Side-chain changes in a minibinder against an IraD/Gp25-like protein

The target is an IraD/Gp25-like domain-containing protein from Pseudomonadota.

Target sequence: MIGLDRRTGESISGLDHLRQSIEDILTTPLGSRRMRPEYGSKLRRYVDMPVNEGWKSAVQAEVARSLGRWEPRLRLERVVVTSVLDGQIGMTLTGEYLGSSAVMEVTA

Starting binder sequence: SNDKIYILPLEQPIDPETGKPYKFILVVLAQPSPKESTADVIRIHRVDTVEELAKKAAEVYRTYRKYPIILDVSLPPKYKKEFLKLFKKQ

Predicted starting complex, target first:
């Protein structure tokens, strides 16, 4: 059964798959996949760094880099860092997915 | 504004000694507030060589004249040096 996400109009199963793909990419450290060591992101490295003026921009650039490589069906338009807590970064991602607007809350 | 042009390695950085090409991504971010919680992703460009990277960066820099170029900490120093040399020739 496929429902709709009220924020985007996309099917819930399709949007759930996209969100899972995004979270998998952002939470997988580079080098951790034996068969594909290039998969993932450097986001974990930023979680351990002291917060400064450049920190959020570097995180946002890494999100754009990693998703652009591993989730090309999403045209990423905006990254909002919403929280930093207990070694996790909360984010709202906005973009275009398969011709429709998508807004997703993700944690990495 | 905290608008920036980021230059990053691809997630598959290949040791040049192993022979596979090292690839790059250029990301243009716009941050409409000094608080920097929000970033608009203006452009993403993938390029295969440092020469293409320097040309693309110069093109983007002319378009976004006030955006500083940030060479990410994960970019190997030899590519930072080569980029800067080639970029200055643009």
């Amino acid at each position: 059964m496929i429902g709709l996400d009220r924020r985007t109009g996309e099917s819930i199963s399709g949007l759930d798959h996209l969100r899972q793909s995004i979270e998998d990419i952002l939470t997988t450290p580079l080098g951790s996949r034996r068969m594909r060591p290039e998969y993932g992101s450097k986001l974990r490295r930023y979680v351990d760094m002291p917060v400064n003026e450049g920190w959020k921009s570097a995180v946002q650039a890494e999100v754009a880099r990693s998703l652009g490589r591993w989730e090309p069906r999403l045209r990423l338009e905006r990254v909002v860092v919403t929280s930093v807590l207990d070694g996790q970064i909360g984010m709202t991602l906005t973009g275009e997915y398969l011709g429709s607007s998508a807004v997703m809350e993700v944690t990495a | 504004s905290n608008d920036k042009i980021y230059i990053l390695p691809l997630e598959q950085p290949i040791d040049p000694e192993t022979g596979k090409p090292y690839k790059f991504i250029l990301v243009v971010l716009a941050q409409p507030s000094p608080k920097e919680s929000t970033a608009d992703v203006i452009r993403i460009h993938r390029v295969d060589t440092v020469e293409e990277l320097a040309k693309k960066a110069a093109e983007v820099y002319r378009t976004y004249r006030k955006y500083p170029i940030i060479l990410d900490v994960s970019l190997p120093p030899k590519y930072k040096k080569e980029f800067l040399k080639l970029f200055k020739k643009q």

All structures and shifts in binding described here are computed predictions rather than measurements.

The binder variant E11Y/Q31N gives a large predicted loss against the starting design. In strand 2, Q31 hydrogen-bonds to the target's S57 and Q60, while E11 has no steady partner. The shorter asparagine may not reach as far, but the variant cannot be placed reliably, so the cause stays open.

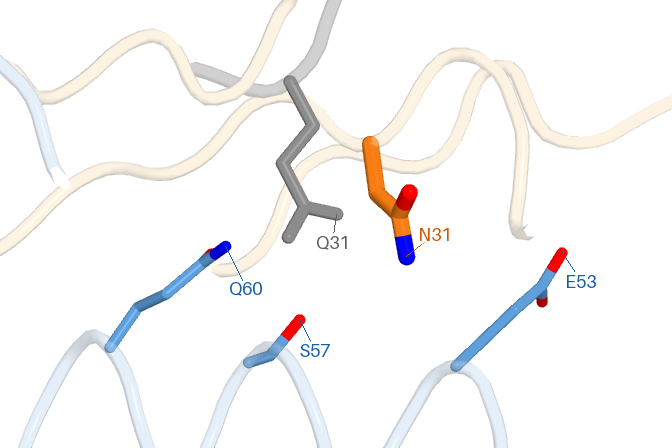
Q31N near target E53, S57 and Q60, with the old side chain gray, the new one orange and target residues blue. Dashes in these pictures mark polar contacts in a single prediction; the text goes by what most predictions agree on, which may be fewer bonds.

With F24R/S37D, predicted affinity rises, and this becomes the current lead. Loop residue 37 trades a hydrogen bond to target K56 for a salt bridge, keeping its backbone bonds to target Q60 and V81. Position 24 has no steady contact before or after. Charge pairing plausibly helps, but the binder also shifts, bringing its L8 and L10 onto target A64 and G68.

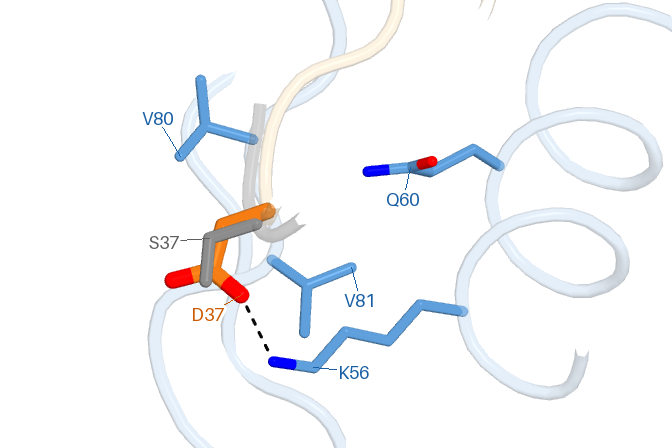
S37D with target K56, Q60, V80 and V81.

Y6F/E11F is predicted to bind far more weakly than the current lead. Both sit in strand 1, where Y6 rests on target A61 and the E11 backbone hydrogen-bonds to target R69. No dependable bound arrangement emerges, so contacts cannot explain the result.

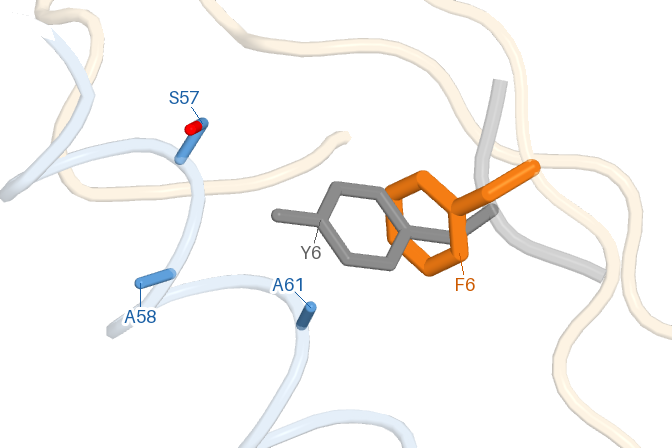
Y6F, laid onto the earlier design's pose, beside target S57, A58 and A61.

Y6F/L10V also brings a large predicted loss. F6 touches target S57 as well as A61, while residue 10 keeps target R65 but exchanges G68 for R69. Binder L8 leaves target A64. The shorter, branched valine may seat strand 1 less well on this helix.

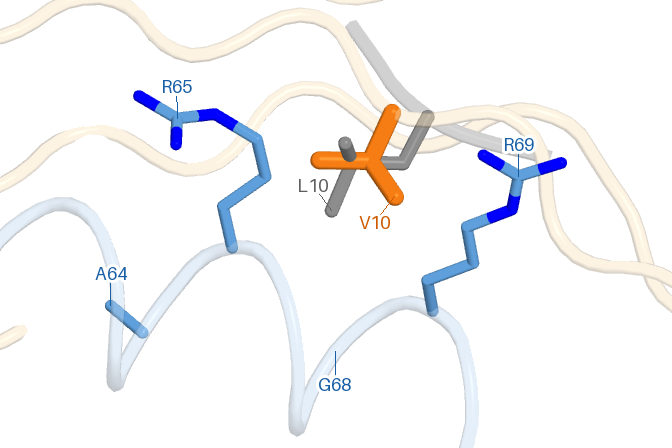
L10V among target A64, R65, G68 and R69.

Y6F/K23F gives a large predicted gain and is carried forward as the current lead. Without the hydroxyl, ring 6 lies against target S57 and A58 in addition to A61, while F23 in strand 2 makes no lasting contact. The binder shifts, its E11 forming a salt bridge with target R69 and its R24 a hydrogen bond to the target's G68 backbone. Closer ring packing may contribute, but Y6F also appeared in losing variants and cannot take sole credit.

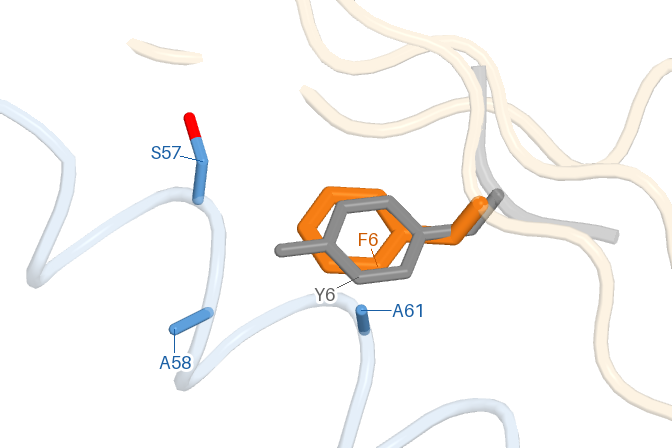
Y6F against target S57, A58 and A61.

Predicted affinity falls sharply with F6Y/D37E. The restored tyrosine keeps only target A61, and binder A30 leaves target S57. Residue 37, which in the current lead simply rests against target K56, still does so as glutamate. This suggests that phenylalanine suits this pose, although the longer acid may also cost something.

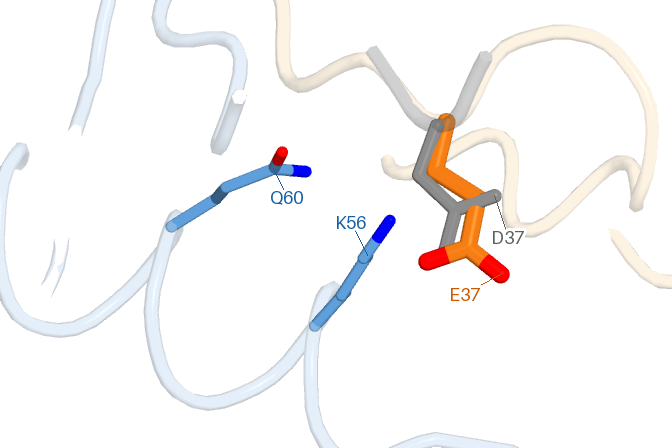
D37E beside target K56 and Q60.

L10E/Q12S is expected to reduce affinity greatly. Leucine's packing against target R65 and G68 gives way to salt bridges with R65 and R69, while binder E11 loses its own bridge to that R69. Residue 12 had only glancing contact to lose. The new charge pairs apparently do not make up for the lost nonpolar fit.

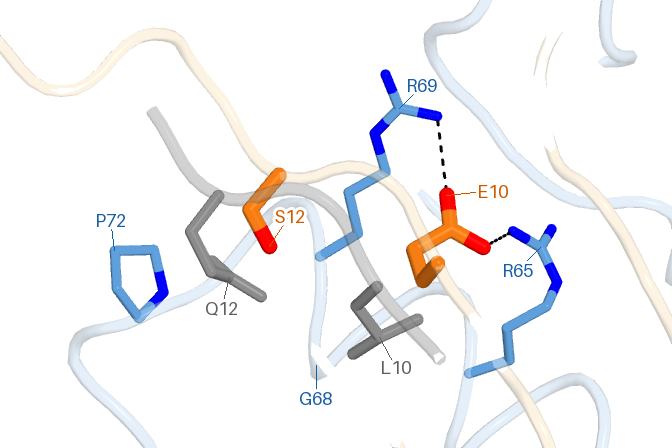
L10E and Q12S with target R65, G68, R69 and P72.

For L10Y/P32Y, predicted affinity is much lower. Y10 hydrogen-bonds to the target's G68 backbone but leaves R65, and binder R24 and E11 lose their respective hydrogen bond and salt bridge. In the loop, Y32 finds no steady partner. The tyrosine at 10 may displace useful neighbors.

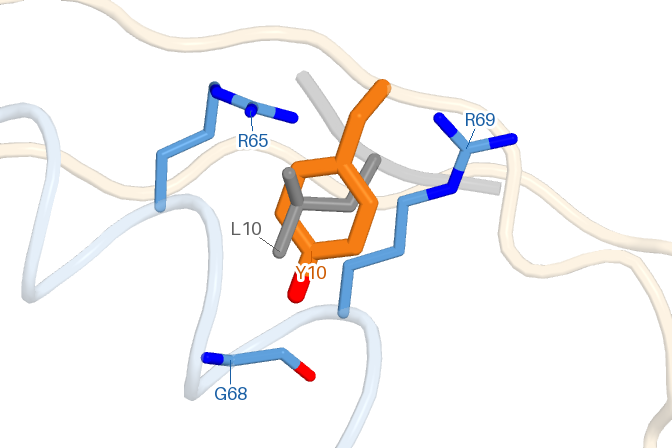
L10Y beside target R65, G68 and R69.

R24S/D37M produces a large predicted loss. Serine lacks arginine's reach, and the bond to the target's G68 backbone disappears. M37 still lies against target K56 and makes backbone bonds to Q60 and V81, but offers the lysine no opposite charge. Either change could be responsible.

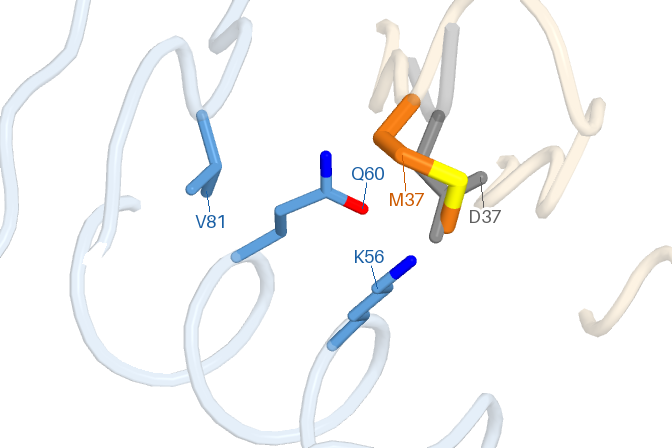
D37M with target K56, Q60 and V81.

L10F/S74M leaves predicted affinity about level, so the current lead stays. F10 covers target R65 and R69, and loop residue M74 reaches target K42 as well as R65. Binder P13 gains target W70, while binder E11 loses its salt bridge. The changes may each be tolerated, or may offset one another.

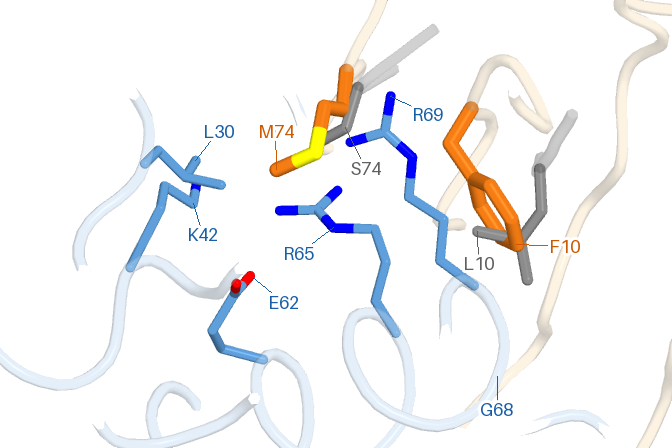
S74M and L10F among target L30, K42, E62, R65, G68 and R69.

R24K/V41I is predicted to bind more weakly. Lysine keeps the bond to target G68, and I41 in strand 3 adds target A64 while retaining L76 and E77. The cost may be indirect: binder L8 loses that same alanine, binder T38 leaves target R78, and binder E11 approaches the like-charged target E38.

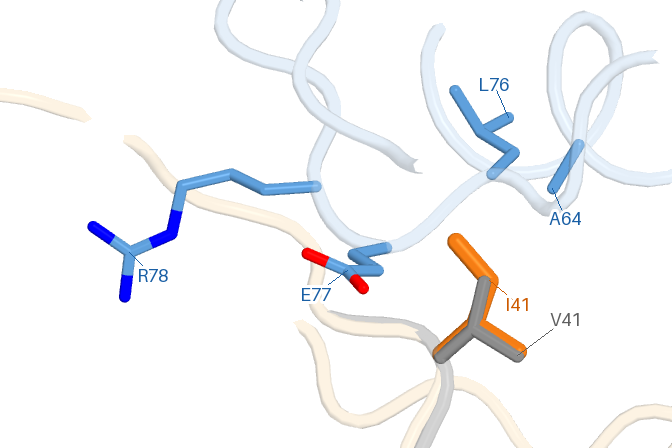
V41I near target A64, L76, E77 and R78.

A large predicted loss follows A39T/I44W, both in strand 3. T39 adds a hydrogen bond to target Q60, and W44 extends from target R75 onto L76. However, binder F6 loses target S57 and A58, and binder T38 loses target V80. Extra bulk here may disturb the fit elsewhere.

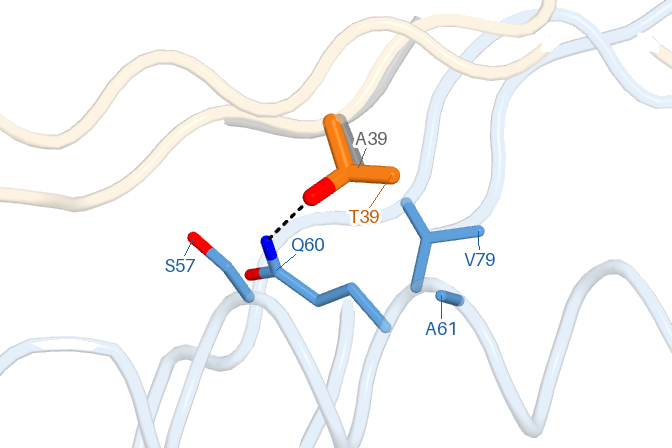
A39T with target S57, Q60, A61 and V79.

Predicted affinity falls with L8F/T38Y. In strand 1, residue 8 keeps target R65 but moves from A64 to A61. T38 spans the target's R78 and V80, whereas tyrosine holds only R78. The rings seem to fit less well than the smaller originals, though their effects cannot be separated.

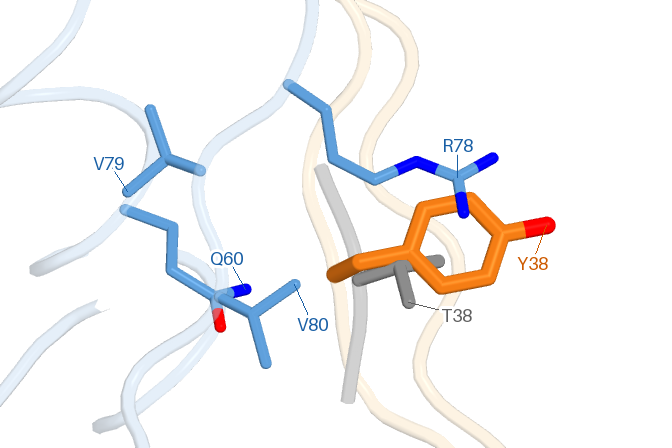
T38Y beside target Q60, R78, V79 and V80.

V41R/S74W is expected to reduce affinity severely. V41 nestles against target L76 and pairs backbone to backbone with E77, but arginine merely grazes E77, and the binder shifts. W74 adds target L30 and K42, which probably cannot compensate for the broken strand pairing.

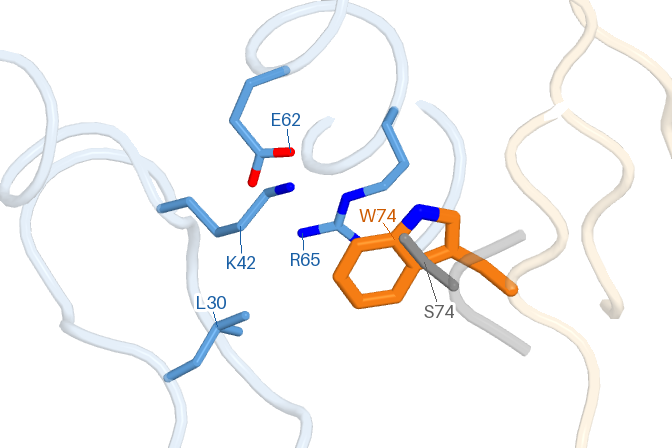
S74W among target L30, K42, E62 and R65.

With R24L/D40Y, predicted affinity is far lower. Leucine cannot supply arginine's side-chain hydrogen bond to target G68, and tyrosine removes the strand 3 charge that pairs with target R78. These are likely costs only, since the variant's placement is uncertain.

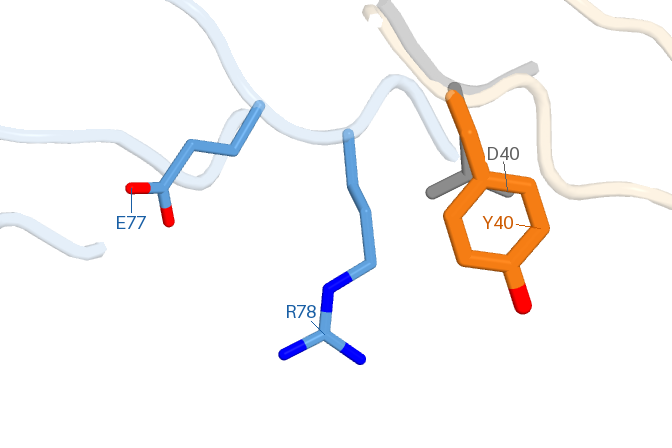
D40Y near target E77 and R78.

A39V/I44L is predicted to bind much more weakly. V39 preserves the contacts with target Q60 and V79, but L44 only brushes target R75, where isoleucine packed. Binder F6 again loses target A58, and binder T38 leaves target R78. As with threonine, branching at 39 may crowd the interface, though neither change was tested alone.

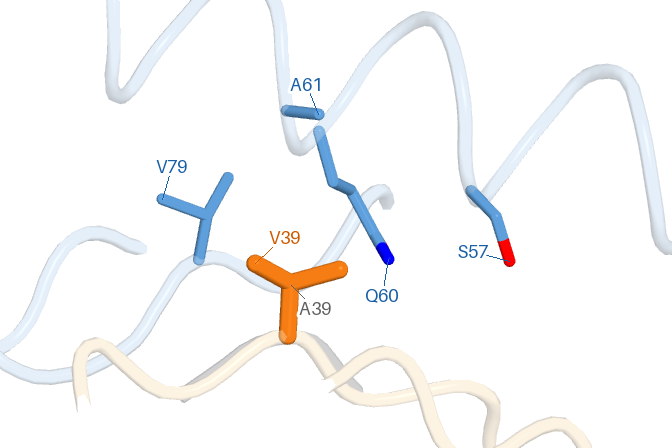
A39V with target S57, Q60, A61 and V79.

The best design overall carries Y6F/K23F/F24R/S37D, a large predicted gain over the start, with a confidently modelled interface.

Final binder sequence: SNDKIFILPLEQPIDPETGKPYFRILVVLAQPSPKEDTADVIRIHRVDTVEELAKKAAEVYRTYRKYPIILDVSLPPKYKKEFLKLFKKQ

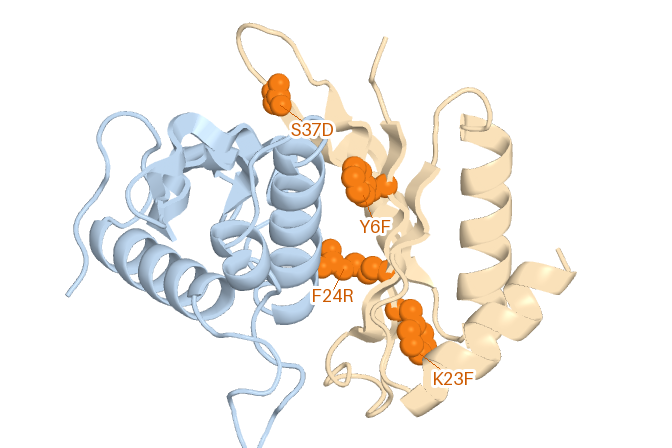
The final complex, with the target pale blue, the binder pale orange and side chains that differ from the start as orange spheres.

The predictions favor a binder that holds both a target helix and the strand beside it. Along target S57 to R69, they favor nonpolar side chains: phenylalanine at binder position 6, in the company of F23, and leucines at 8 and 10, with phenylalanine possibly tolerated at 10. On the strand, small binder residues A39 and V41 pair their backbones with target V79 and E77, while binder T38 and I44 add packing.

Around this core, the favored design places acids at binder 11, 37, 40 and 72 against target R69, K56, R78 and K42, respectively, and an arginine at 24 reaching the target's G68 backbone. Because the changes came in pairs, single-position preferences remain inferences. The predictions argue against extra bulk in strand 3, polar residues at binder 10, removing the interface acids, and adding a local contact at the expense of existing packing or strand pairing.